The nanobody in this study covers a mostly hydrophobic patch on a toluene monooxygenase protein from a Rhodocyclaceae bacterium. The patch is built from beta strands and neighboring loops, with charged side chains and a bit of helix around its rim.

Target sequence: MSAFPFISNFQGDFLLQLVVSDVNANMDEVAESAAYHSVGRRVAPQPGKIVRVRKAGEADFFPRQLKVADSGLKPMDCLEFIFANPE

Starting nanobody: EVQLVESGGGLVQTGGSLRLSCTASGSISSLFAIGWYRQVPGTQYELVAGIIFWDIIQYEDSVKGRFTISRDNAKNTLYLQMNSLKPEDTGMYYCAGGSLDDLPMSWGQGTQVTVSS

Here is the predicted structure of the unmutated complex.
């Protein structure tokens, strides 16, 4: 099974949500999955921004192209999603 | 929507044991994922142990071999047996669960675990 469930702590959202992605997804794809459940619902879109991903409680964001399978993340970990400039 | 209520927390000395219980208002076995999360003051939630994909068990590395998650479907109850407790296990422990629909996670009120040296 390649499914990767996690808890989304999305910037600006007041709900923590169960979201399911894939262990072969990279962090941008994980962020897209999380954003689907928050942005345009309880969180306003921020045009021109990307969404970065980090494990909740950690300061550093994962590299955008890093796959879940290579990240050390475990199913049901809590992830933080933050709007950022693309560079 | 499933309602979750935790119990079994308390004060215990290093090396001691506690058993947490989480009673569900609905069928616990129908949840895609259910588990225990903990939060120490000033930190984010950390998964401690979970039953995911209805029957696959996961543990945080720091608790493997010391904690055991289990459920009793007839009693609609999830358990966390915590052995060899350490001061770093101190925190508020929450039972949380979800299904595959578009609803938020259900969270209990939390039960405090305090491990003294």
């Amino acid at each position: 099974m390649s499914a990767f469930p996690f808890i989304s702590n999305f910037q600006g959202d007041f709900l923590l949500q169960l979201v399911v992605s894939d262990v072969n997804a990279n962090m941008d794809e994980v962020a897209e999955s999380a954003a689907y459940h928050s942005v345009g619902r309880r969180v306003a879109p921020q045009p021109g921004k990307i969404v970065r991903v980090r494990k909740a409680g950690e300061a550093d964001f994962f590299p955008r192209q890093l796959k879940v399978a290579d990240s050390g993340l475990k199913p049901m970990d809590c992830l933080e999603f933050i709007f950022a400039n693309p560079e | 929507e499933v309602q979750l209520v935790e119990s079994g927390g308390g004060l215990v000395q290093t090396g001691g044991s506690l058993r947490l219980s989480c009673t569900a208002s609905g069928s616990i076995s129908s949840l895609f994922a259910i588990g225990w999360y903990r939060q120490v003051p000033g930190t984010q939630y950390e998964l401690v142990a979970g039953i995911i994909f209805w029957d696959i068990i996961q543990y945080e590395d720091s608790v493997k071999g010391r904690f055991t998650i289990s459920r009793d479907n007839a009693k609609n109850t999830l358990y966390l047996q915590m052995n060899s407790l350490k001061p770093e296990d101190t925190g508020m422990y929450y039972c949380a669960g979800g299904s595959l629909d578009d609803l938020p996670m259900s969270w209990g009120q939390g039960t405090q675990v305090t491990v003294s040296s």

Residues are numbered sequentially along each chain, not by an antibody scheme. Nothing here has been measured: every structure and every effect on binding is a computer prediction.

At the outset, the nanobody's CDR1 and CDR2 loops lie over the target's Pro5, Leu18, Pro75 and Met76, while CDR3 runs alongside Leu15 to Leu18 and reaches His37 and Arg41. The framework joins in, with aromatic side chains on the target's Ile7 and Leu16. All substitutions are in the nanobody, and each mutant is built from and compared with the incumbent, the best design up to that point.

## Mutant 1: Phe32, Ile52 and Ile56

In CDR1, Phe32, which rests on the target's Pro5, Leu18 and Val20, changes to Leu. In CDR2, Ile52, which lies against the target's Pro75 and Met76, becomes Trp, and Ile56, with no stable contact, becomes Gly.

The combination is expected to enhance affinity and becomes the incumbent. Trp52 keeps the isoleucine's partners and also reaches Pro5, which the nanobody's Phe53 releases. Leu32 and Gly56 have no steady partner, but Ala33 gains the target's Leu18, Tyr37 packs against Met76 and Gln58 meets Lys74. A broad indole ring plausibly suits this proline-rich surface, though the three substitutions share the credit.

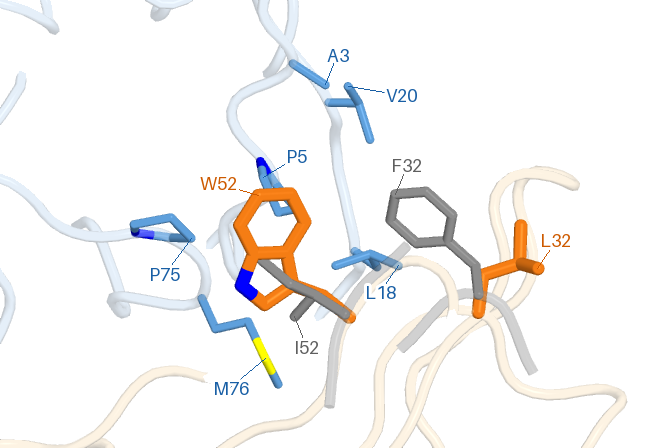
Ile52 to Trp and Phe32 to Leu near the target's Pro5, Leu18, Pro75 and Met76, with old side chains in gray, new ones in orange and target residues in blue. In every panel, a dashed line is a polar contact in that particular model; a bond that most other predictions lack is treated as absent in the text.

## Mutant 2: Trp52 and Gly98

Trp52, now spanning the target's Pro5, Pro75 and Met76, reverts to Ile. It is paired with Gly98 to Gln, at a CDR3 position that only grazes the target's Leu18.

Together they are expected to reduce affinity sharply, and no reliable binding pose emerges. Either the smaller side chain at 52 or the larger one at 98 could be responsible.

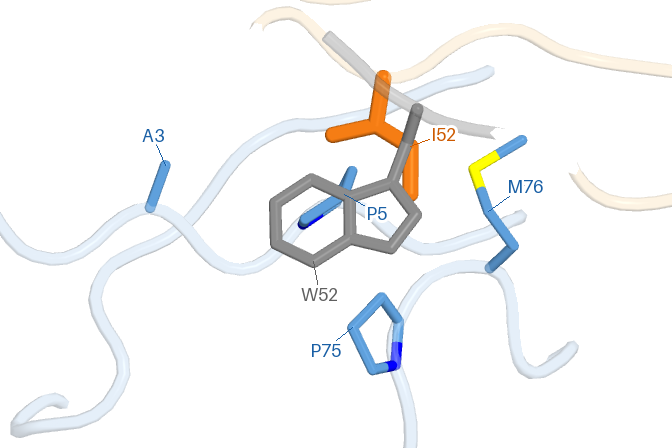
Trp52 to Ile beside the target's Ala3, Pro5, Pro75 and Met76.

## Mutant 3: Gly98

Here Gly98 to Gln is made alone, at the edge of the target's Leu18.

It is expected to reduce affinity greatly, again leaving the complex uncertain. This substitution is therefore damaging enough without any change at 52. There may be no room for a side chain, or CDR3 may need a backbone shape that glycine adopts most easily.

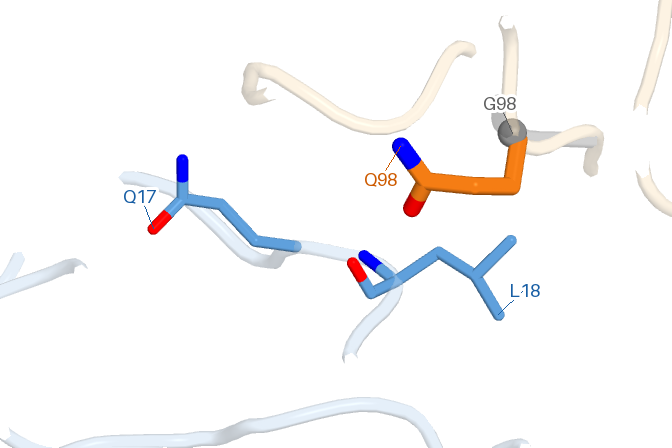
Gly98 to Gln, overlaid on the incumbent's pose, with the target's Gln17 and Leu18.

## Mutant 4: Ile51, Ser99 and Asp102

The substitutions are Ile51 to Trp in CDR2, and Ser99 to Asp and Asp102 to Tyr in CDR3. Ile51 and Ser99 only brush the target's Met76 and Leu18, respectively. Asp102 forms a hydrogen bond with the target's His37 and a salt bridge with Arg41.

This set is expected to reduce affinity by a wide margin, with no dependable pose. A bulky tryptophan, a charge near a leucine and the removal of an ion pair are all suspects, and this mutant cannot separate them.

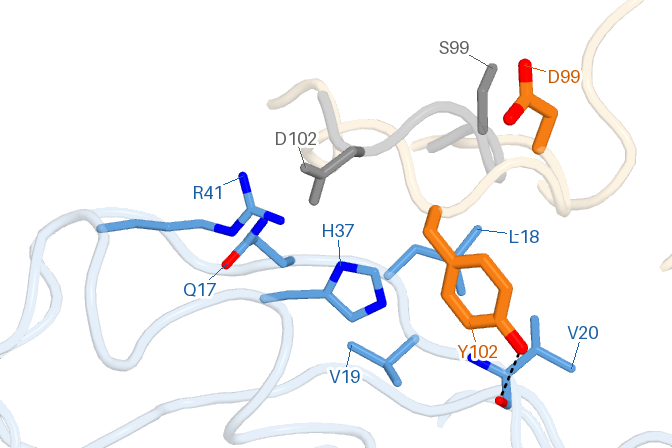
Asp102 to Tyr and Ser99 to Asp, with the target's Leu18, Val20, His37 and Arg41.

## Mutant 5: Pro104

Pro104, a CDR3 residue that sits against the target's Leu15, changes to Ser.

Serine is expected to reduce affinity, and the nanobody can no longer be placed with confidence. A polar hydroxyl may be a poor neighbor for the leucine, but without a pose that is only a guess.

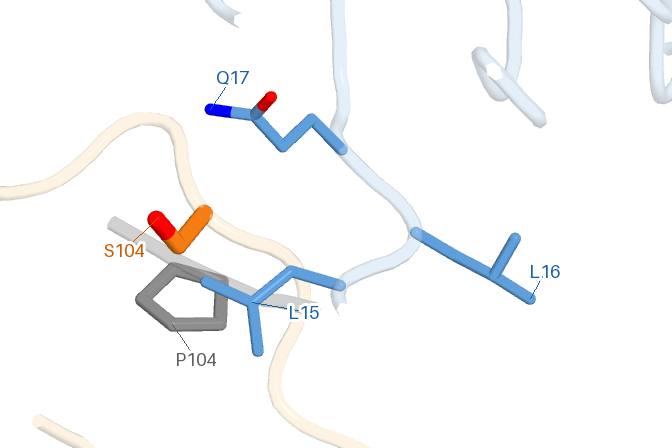
Pro104 to Ser next to the target's Leu15, Leu16 and Gln17.

## Mutant 6: Gly56

Gly56 to Lys puts a long, positively charged side chain at a CDR2 position with no lasting hold on the target.

The change is expected to enhance affinity substantially, and this mutant takes over as incumbent. Lys56 finds no steady partner either. Elsewhere, Trp52 picks up the target's Ala3, while Gln44 loses a hydrogen bond to Asn9 and Tyr45 leaves Leu16. These shifts do not explain so large a gain, which may come indirectly from loop shape or overall charge.

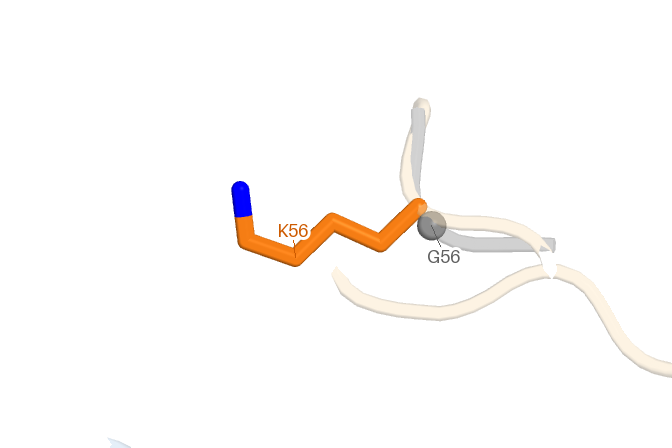
Gly56 to Lys, with no target residue close enough to draw.

## Mutant 7: Gln58 and Gly98

Gln58 to Glu adds a negative charge in CDR2, where the glutamine lies along the target's Lys74 and Pro75. Gly98 to Gln accompanies it, next to the target's Leu18.

The pair is expected to reduce affinity steeply and yields no trustworthy pose. Since Gln98 did as much alone, little can be learned about the glutamate.

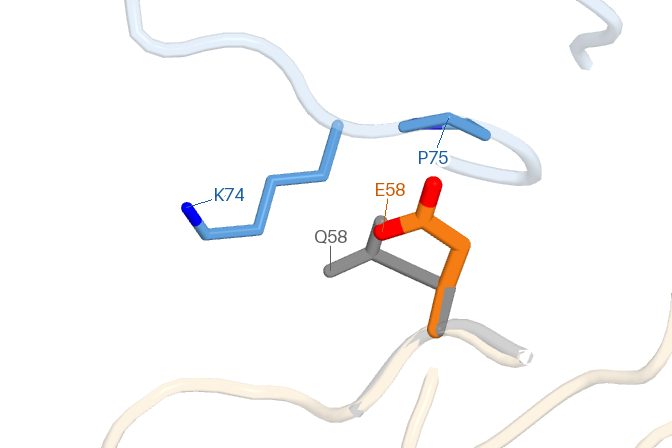
Gln58 to Glu, overlaid on the incumbent's pose, with the target's Lys74 and Pro75.

## Mutant 8: Gly98

Gly98 to Gln is tried singly again, now in the design carrying Lys56. The glycine still just skims the target's Leu18.

Once more it is expected to reduce affinity heavily, and the binding mode is unresolved. The improved CDR2 evidently does not offset whatever glutamine disturbs in CDR3.

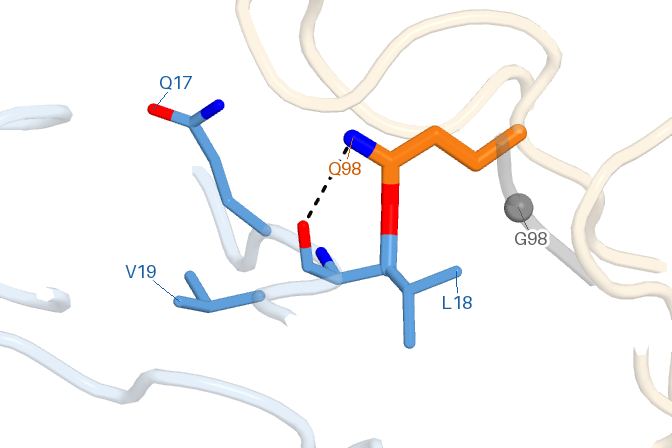
Gly98 to Gln near the target's Gln17, Leu18 and Val19.

## Mutant 9: Ile34

Ile34 to Val trims one carbon from a CDR1 residue in marginal contact with the target's Met76.

Even this small edit is expected to reduce affinity. Val34 grazes Met76 just as before, so the contacts offer no explanation. This position usually points into a nanobody's core, and the shorter side chain may support the binding loops less well.

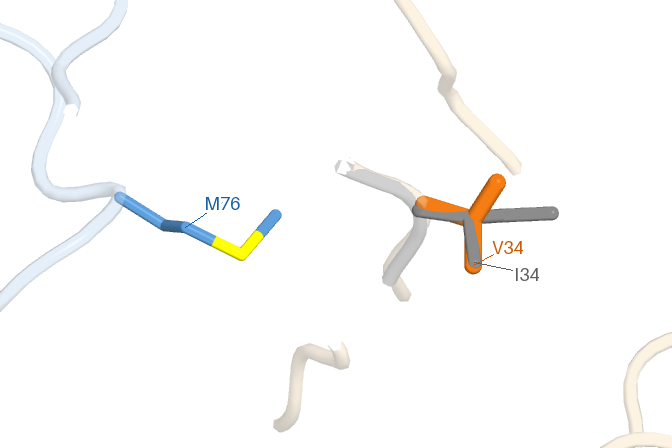
Ile34 to Val with the target's Met76.

## Mutant 10: Ala33 and Pro104

Ala33 to Val enlarges a CDR1 side chain that touches the target's Leu18 and Met76. Pro104 to Gly removes the ring resting on the target's Leu15.

This pairing is expected to enhance affinity, making it the new incumbent. Val33 keeps both partners, and Gly104 lightly brushes Leu15, Leu16 and Gln17. The nanobody's Leu32 gains Leu18 and Tyr45 regains Leu16, while Trp52 loses Ala3 and Asp102 loses a backbone hydrogen bond to Gln17.

Valine may fill the hydrophobic space more completely, or glycine may let CDR3 settle; neither is tested alone. Despite the serine result, position 104 does not strictly need proline.

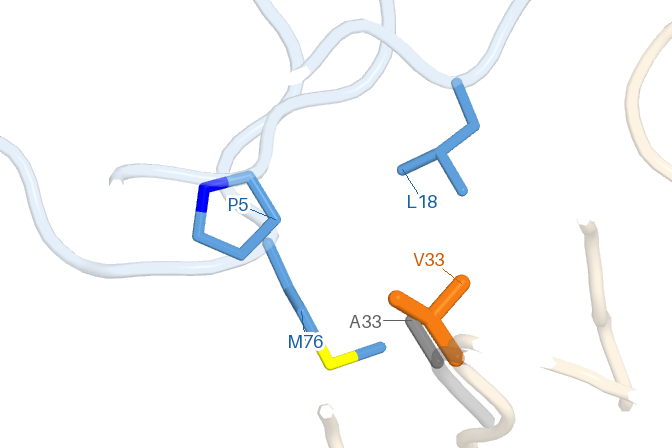
Ala33 to Val among the target's Pro5, Leu18 and Met76.

## Mutant 11: Gln58 and Gly98

Gln58 to Glu and Gly98 to Gln return in the updated incumbent, where Gln58 leans on the target's Lys74 and Gly98 remains at the fringe of Leu18.

The two are expected to reduce affinity drastically, without a credible pose. A glycine at 104 apparently does not help CDR3 accommodate Gln98, which remains the likelier culprit.

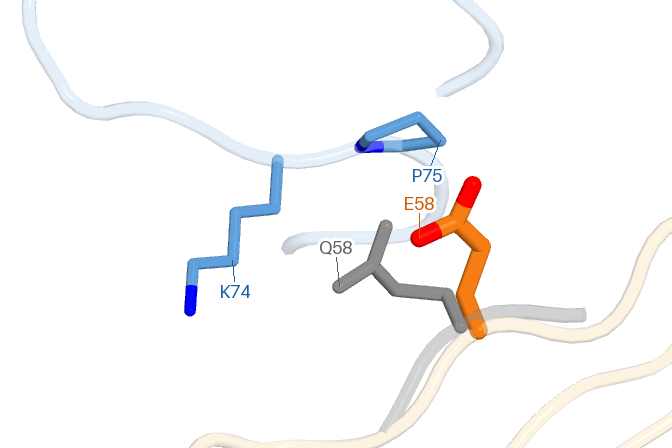
Gln58 to Glu, superimposed on the incumbent's pose, beside the target's Lys74 and Pro75.

## Mutant 12: Gln58

Gln58 to Glu now stands alone, replacing a neutral amide that contacts the target's Lys74 with an acid of similar size.

It is expected to reduce affinity. Yet Glu58 packs against Lys74 and Pro75 and forms a salt bridge with the lysine, so the contacts do not account for the loss. One possibility is that the ion pair fails to repay the cost of stripping water from a charged group.

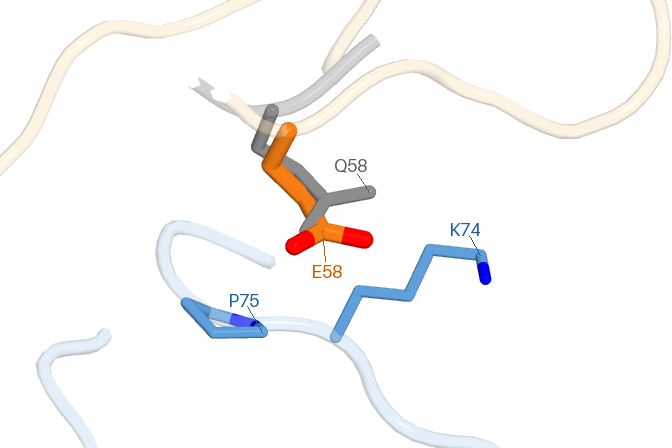
Gln58 to Glu with the target's Lys74 and Pro75.

## Mutant 13: Ile51 and Trp54

Both substitutions fall in CDR2: Ile51 to Phe, at a position in faint contact with the target's Met76, and Trp54 to Gly, at one with no consistent target contact.

This mutant is expected to enhance affinity and replaces the incumbent. Phe51 still hardly touches Met76 and Gly54 has no stable partner, but the nanobody's Phe53, between them, recovers the target's Pro5. The pair may reshape the loop so that this ring sits better, though their separate contributions are unknown.

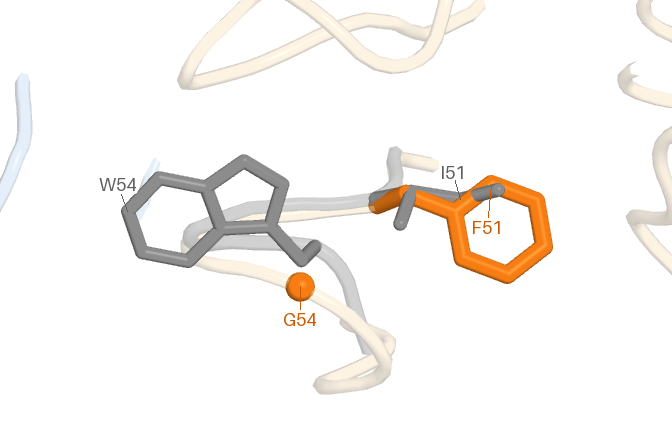
Ile51 to Phe and Trp54 to Gly, with no target residue near enough to show.

## Mutant 14: Gly98 and Ser99

Gly98 to Leu and Ser99 to Gly alter adjacent CDR3 residues, each only just in reach of the target's Leu18.

They are expected to reduce affinity severely, and no convincing complex forms. Hydrophobic leucine fares no better than polar glutamine, which suggests that position 98 is limited by space or backbone geometry. The loss of Ser99 could also contribute.

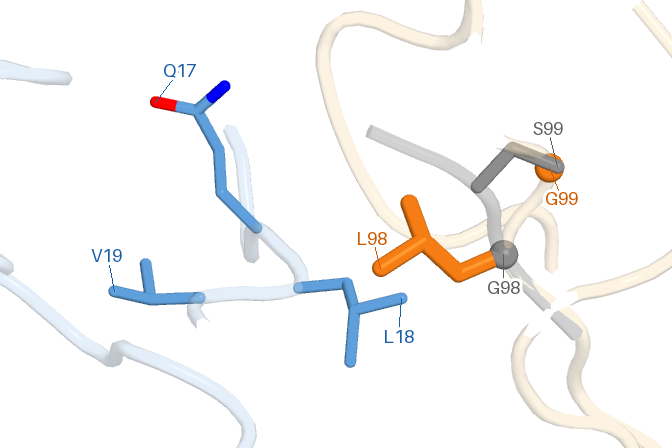
Gly98 to Leu and Ser99 to Gly, overlaid on the incumbent's pose, near the target's Gln17, Leu18 and Val19.

## Mutant 15: Gly50

Gly50 to Trp exchanges the smallest residue for the largest at the start of CDR2, where the glycine grazes the target's Met76.

Tryptophan is expected to reduce affinity dramatically, leaving the pose in doubt. The nanobody's Val33, Tyr37, Leu47 and Trp52 already surround Met76, so the new ring probably takes space that the methionine needs.

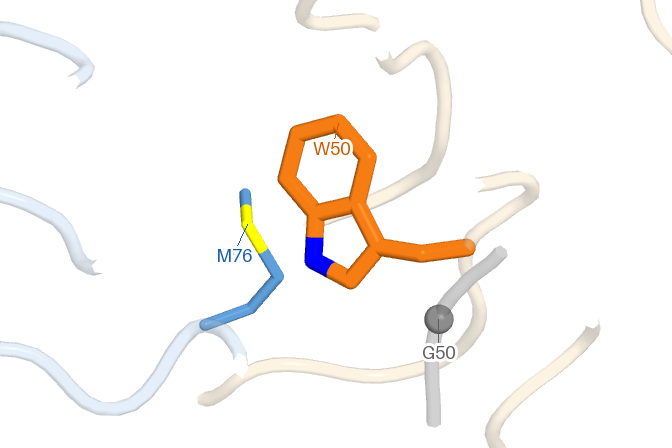
Gly50 to Trp beside the target's Met76.

## Mutant 16: Trp52 and Gln58

Trp52 to Ile shrinks the side chain covering the target's Pro5, Pro75 and Met76. Gln58 to Glu changes the one lying on Lys74 and Pro75.

The double substitution is expected to reduce affinity by a large amount. Ile52 holds Pro75 and Met76 but falls short of Pro5, Glu58 retains only Pro75, and Tyr37 stops packing against Met76. The drop exceeds that for Glu58 alone in the previous incumbent, which suggests that tryptophan's reach matters.

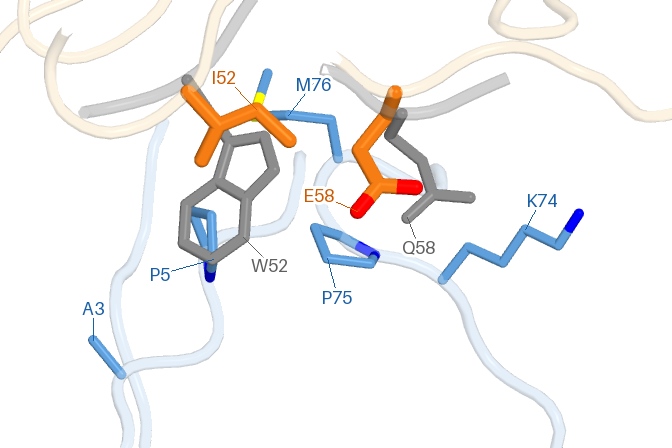
Trp52 to Ile and Gln58 to Glu, with the target's Pro5, Lys74, Pro75 and Met76.

## Mutant 17: Gly35 and Gln58

Gly35 to Arg affects a CDR1 residue at the margin of the target's Met76, and Gln58 to Arg replaces the side chain on the target's Lys74 and Pro75.

The arginines are expected to reduce affinity strongly, and the nanobody has no well-defined placement. Arg35 may crowd the methionine and Arg58 may repel the lysine, but the blame cannot be divided.

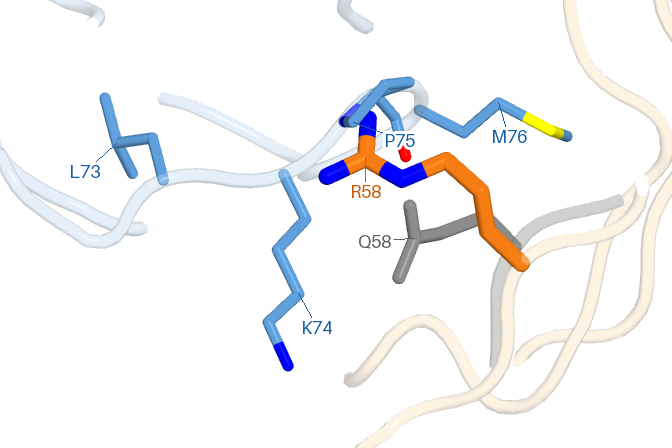
Gln58 to Arg, overlaid on the incumbent's pose, with the target's Leu73, Lys74, Pro75 and Met76.

## Mutant 18: Asp102

Asp102 to Thr removes the CDR3 carboxylate that hydrogen bonds to the target's His37 and pairs with Arg41.

Affinity is expected to stay about the same, so the incumbent is retained. Thr102 makes no steady contact, while the nanobody's Leu103 picks up the target's Leu15. The polar links may be worth little at the exposed rim, or the new packing may make up for them.

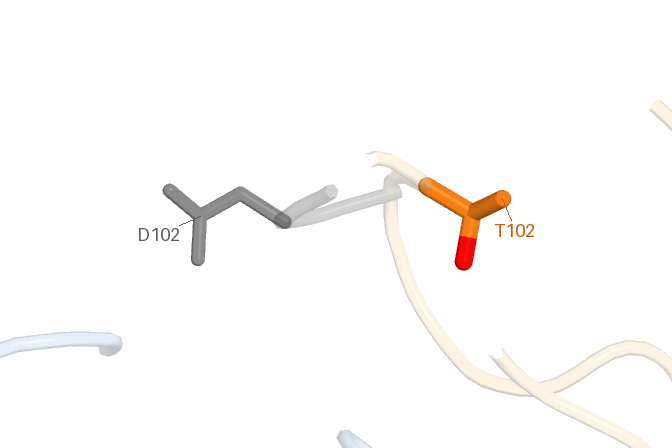
Asp102 to Thr, with the incumbent laid onto the mutant's pose and no target residue close enough to draw.

## The resulting design

The best design overall is mutant 13. It carries Leu32, Val33, Phe51, Trp52, Gly54, Lys56 and Gly104, has a confidently modelled interface, and is expected to bind far more tightly than the starting nanobody.

Final sequence: EVQLVESGGGLVQTGGSLRLSCTASGSISSLLVIGWYRQVPGTQYELVAGFWFGDKIQYEDSVKGRFTISRDNAKNTLYLQMNSLKPEDTGMYYCAGGSLDDLGMSWGQGTQVTVSS

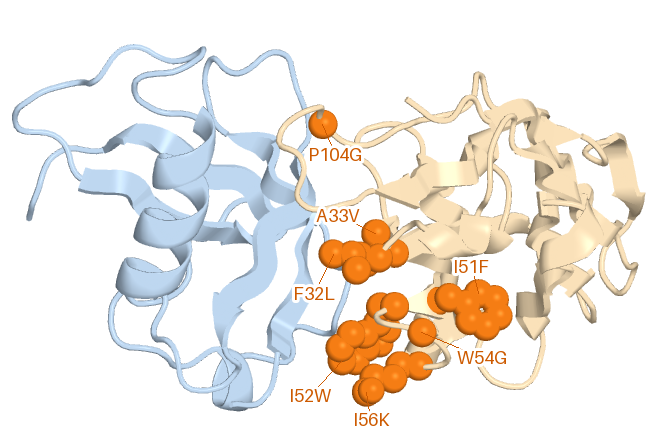
The final complex, with the target in pale blue, the nanobody in pale orange and side chains that differ from the start as orange spheres.

## What this target wants

The predictions favor close hydrophobic coverage of the target's Pro5, Ile7, Leu16, Leu18, Pro75 and Met76. On the nanobody, that means a large aromatic at 52 to bridge Pro5 and the Pro75–Met76 loop, Phe53 beside it, and aliphatic residues at 32, 33 and 100 around Leu18. Tyr37, Tyr45, Leu47, Met105 and Trp107 complete the cover, with Tyr37 and Met105 also hydrogen bonding to the target's backbone at Met76 and Leu16. These five are never varied, so their importance is inferred from contacts alone.

Charge pairing appears less valuable. Neutral glutamine is preferred to glutamate at 58 even when a salt bridge forms, and Asp102 can give way to threonine at little predicted cost. Residues with little or no target contact deserve attention too: the predictions favor lysine over glycine at 56, isoleucine over valine at 34, and Phe51 together with Gly54.

Above all, the predictions argue against putting large side chains on the glycines that skim Leu18 and Met76. The evidence is direct for Gly98 and Gly50, and only suggestive for Gly35. Serine at 104 is also disfavored.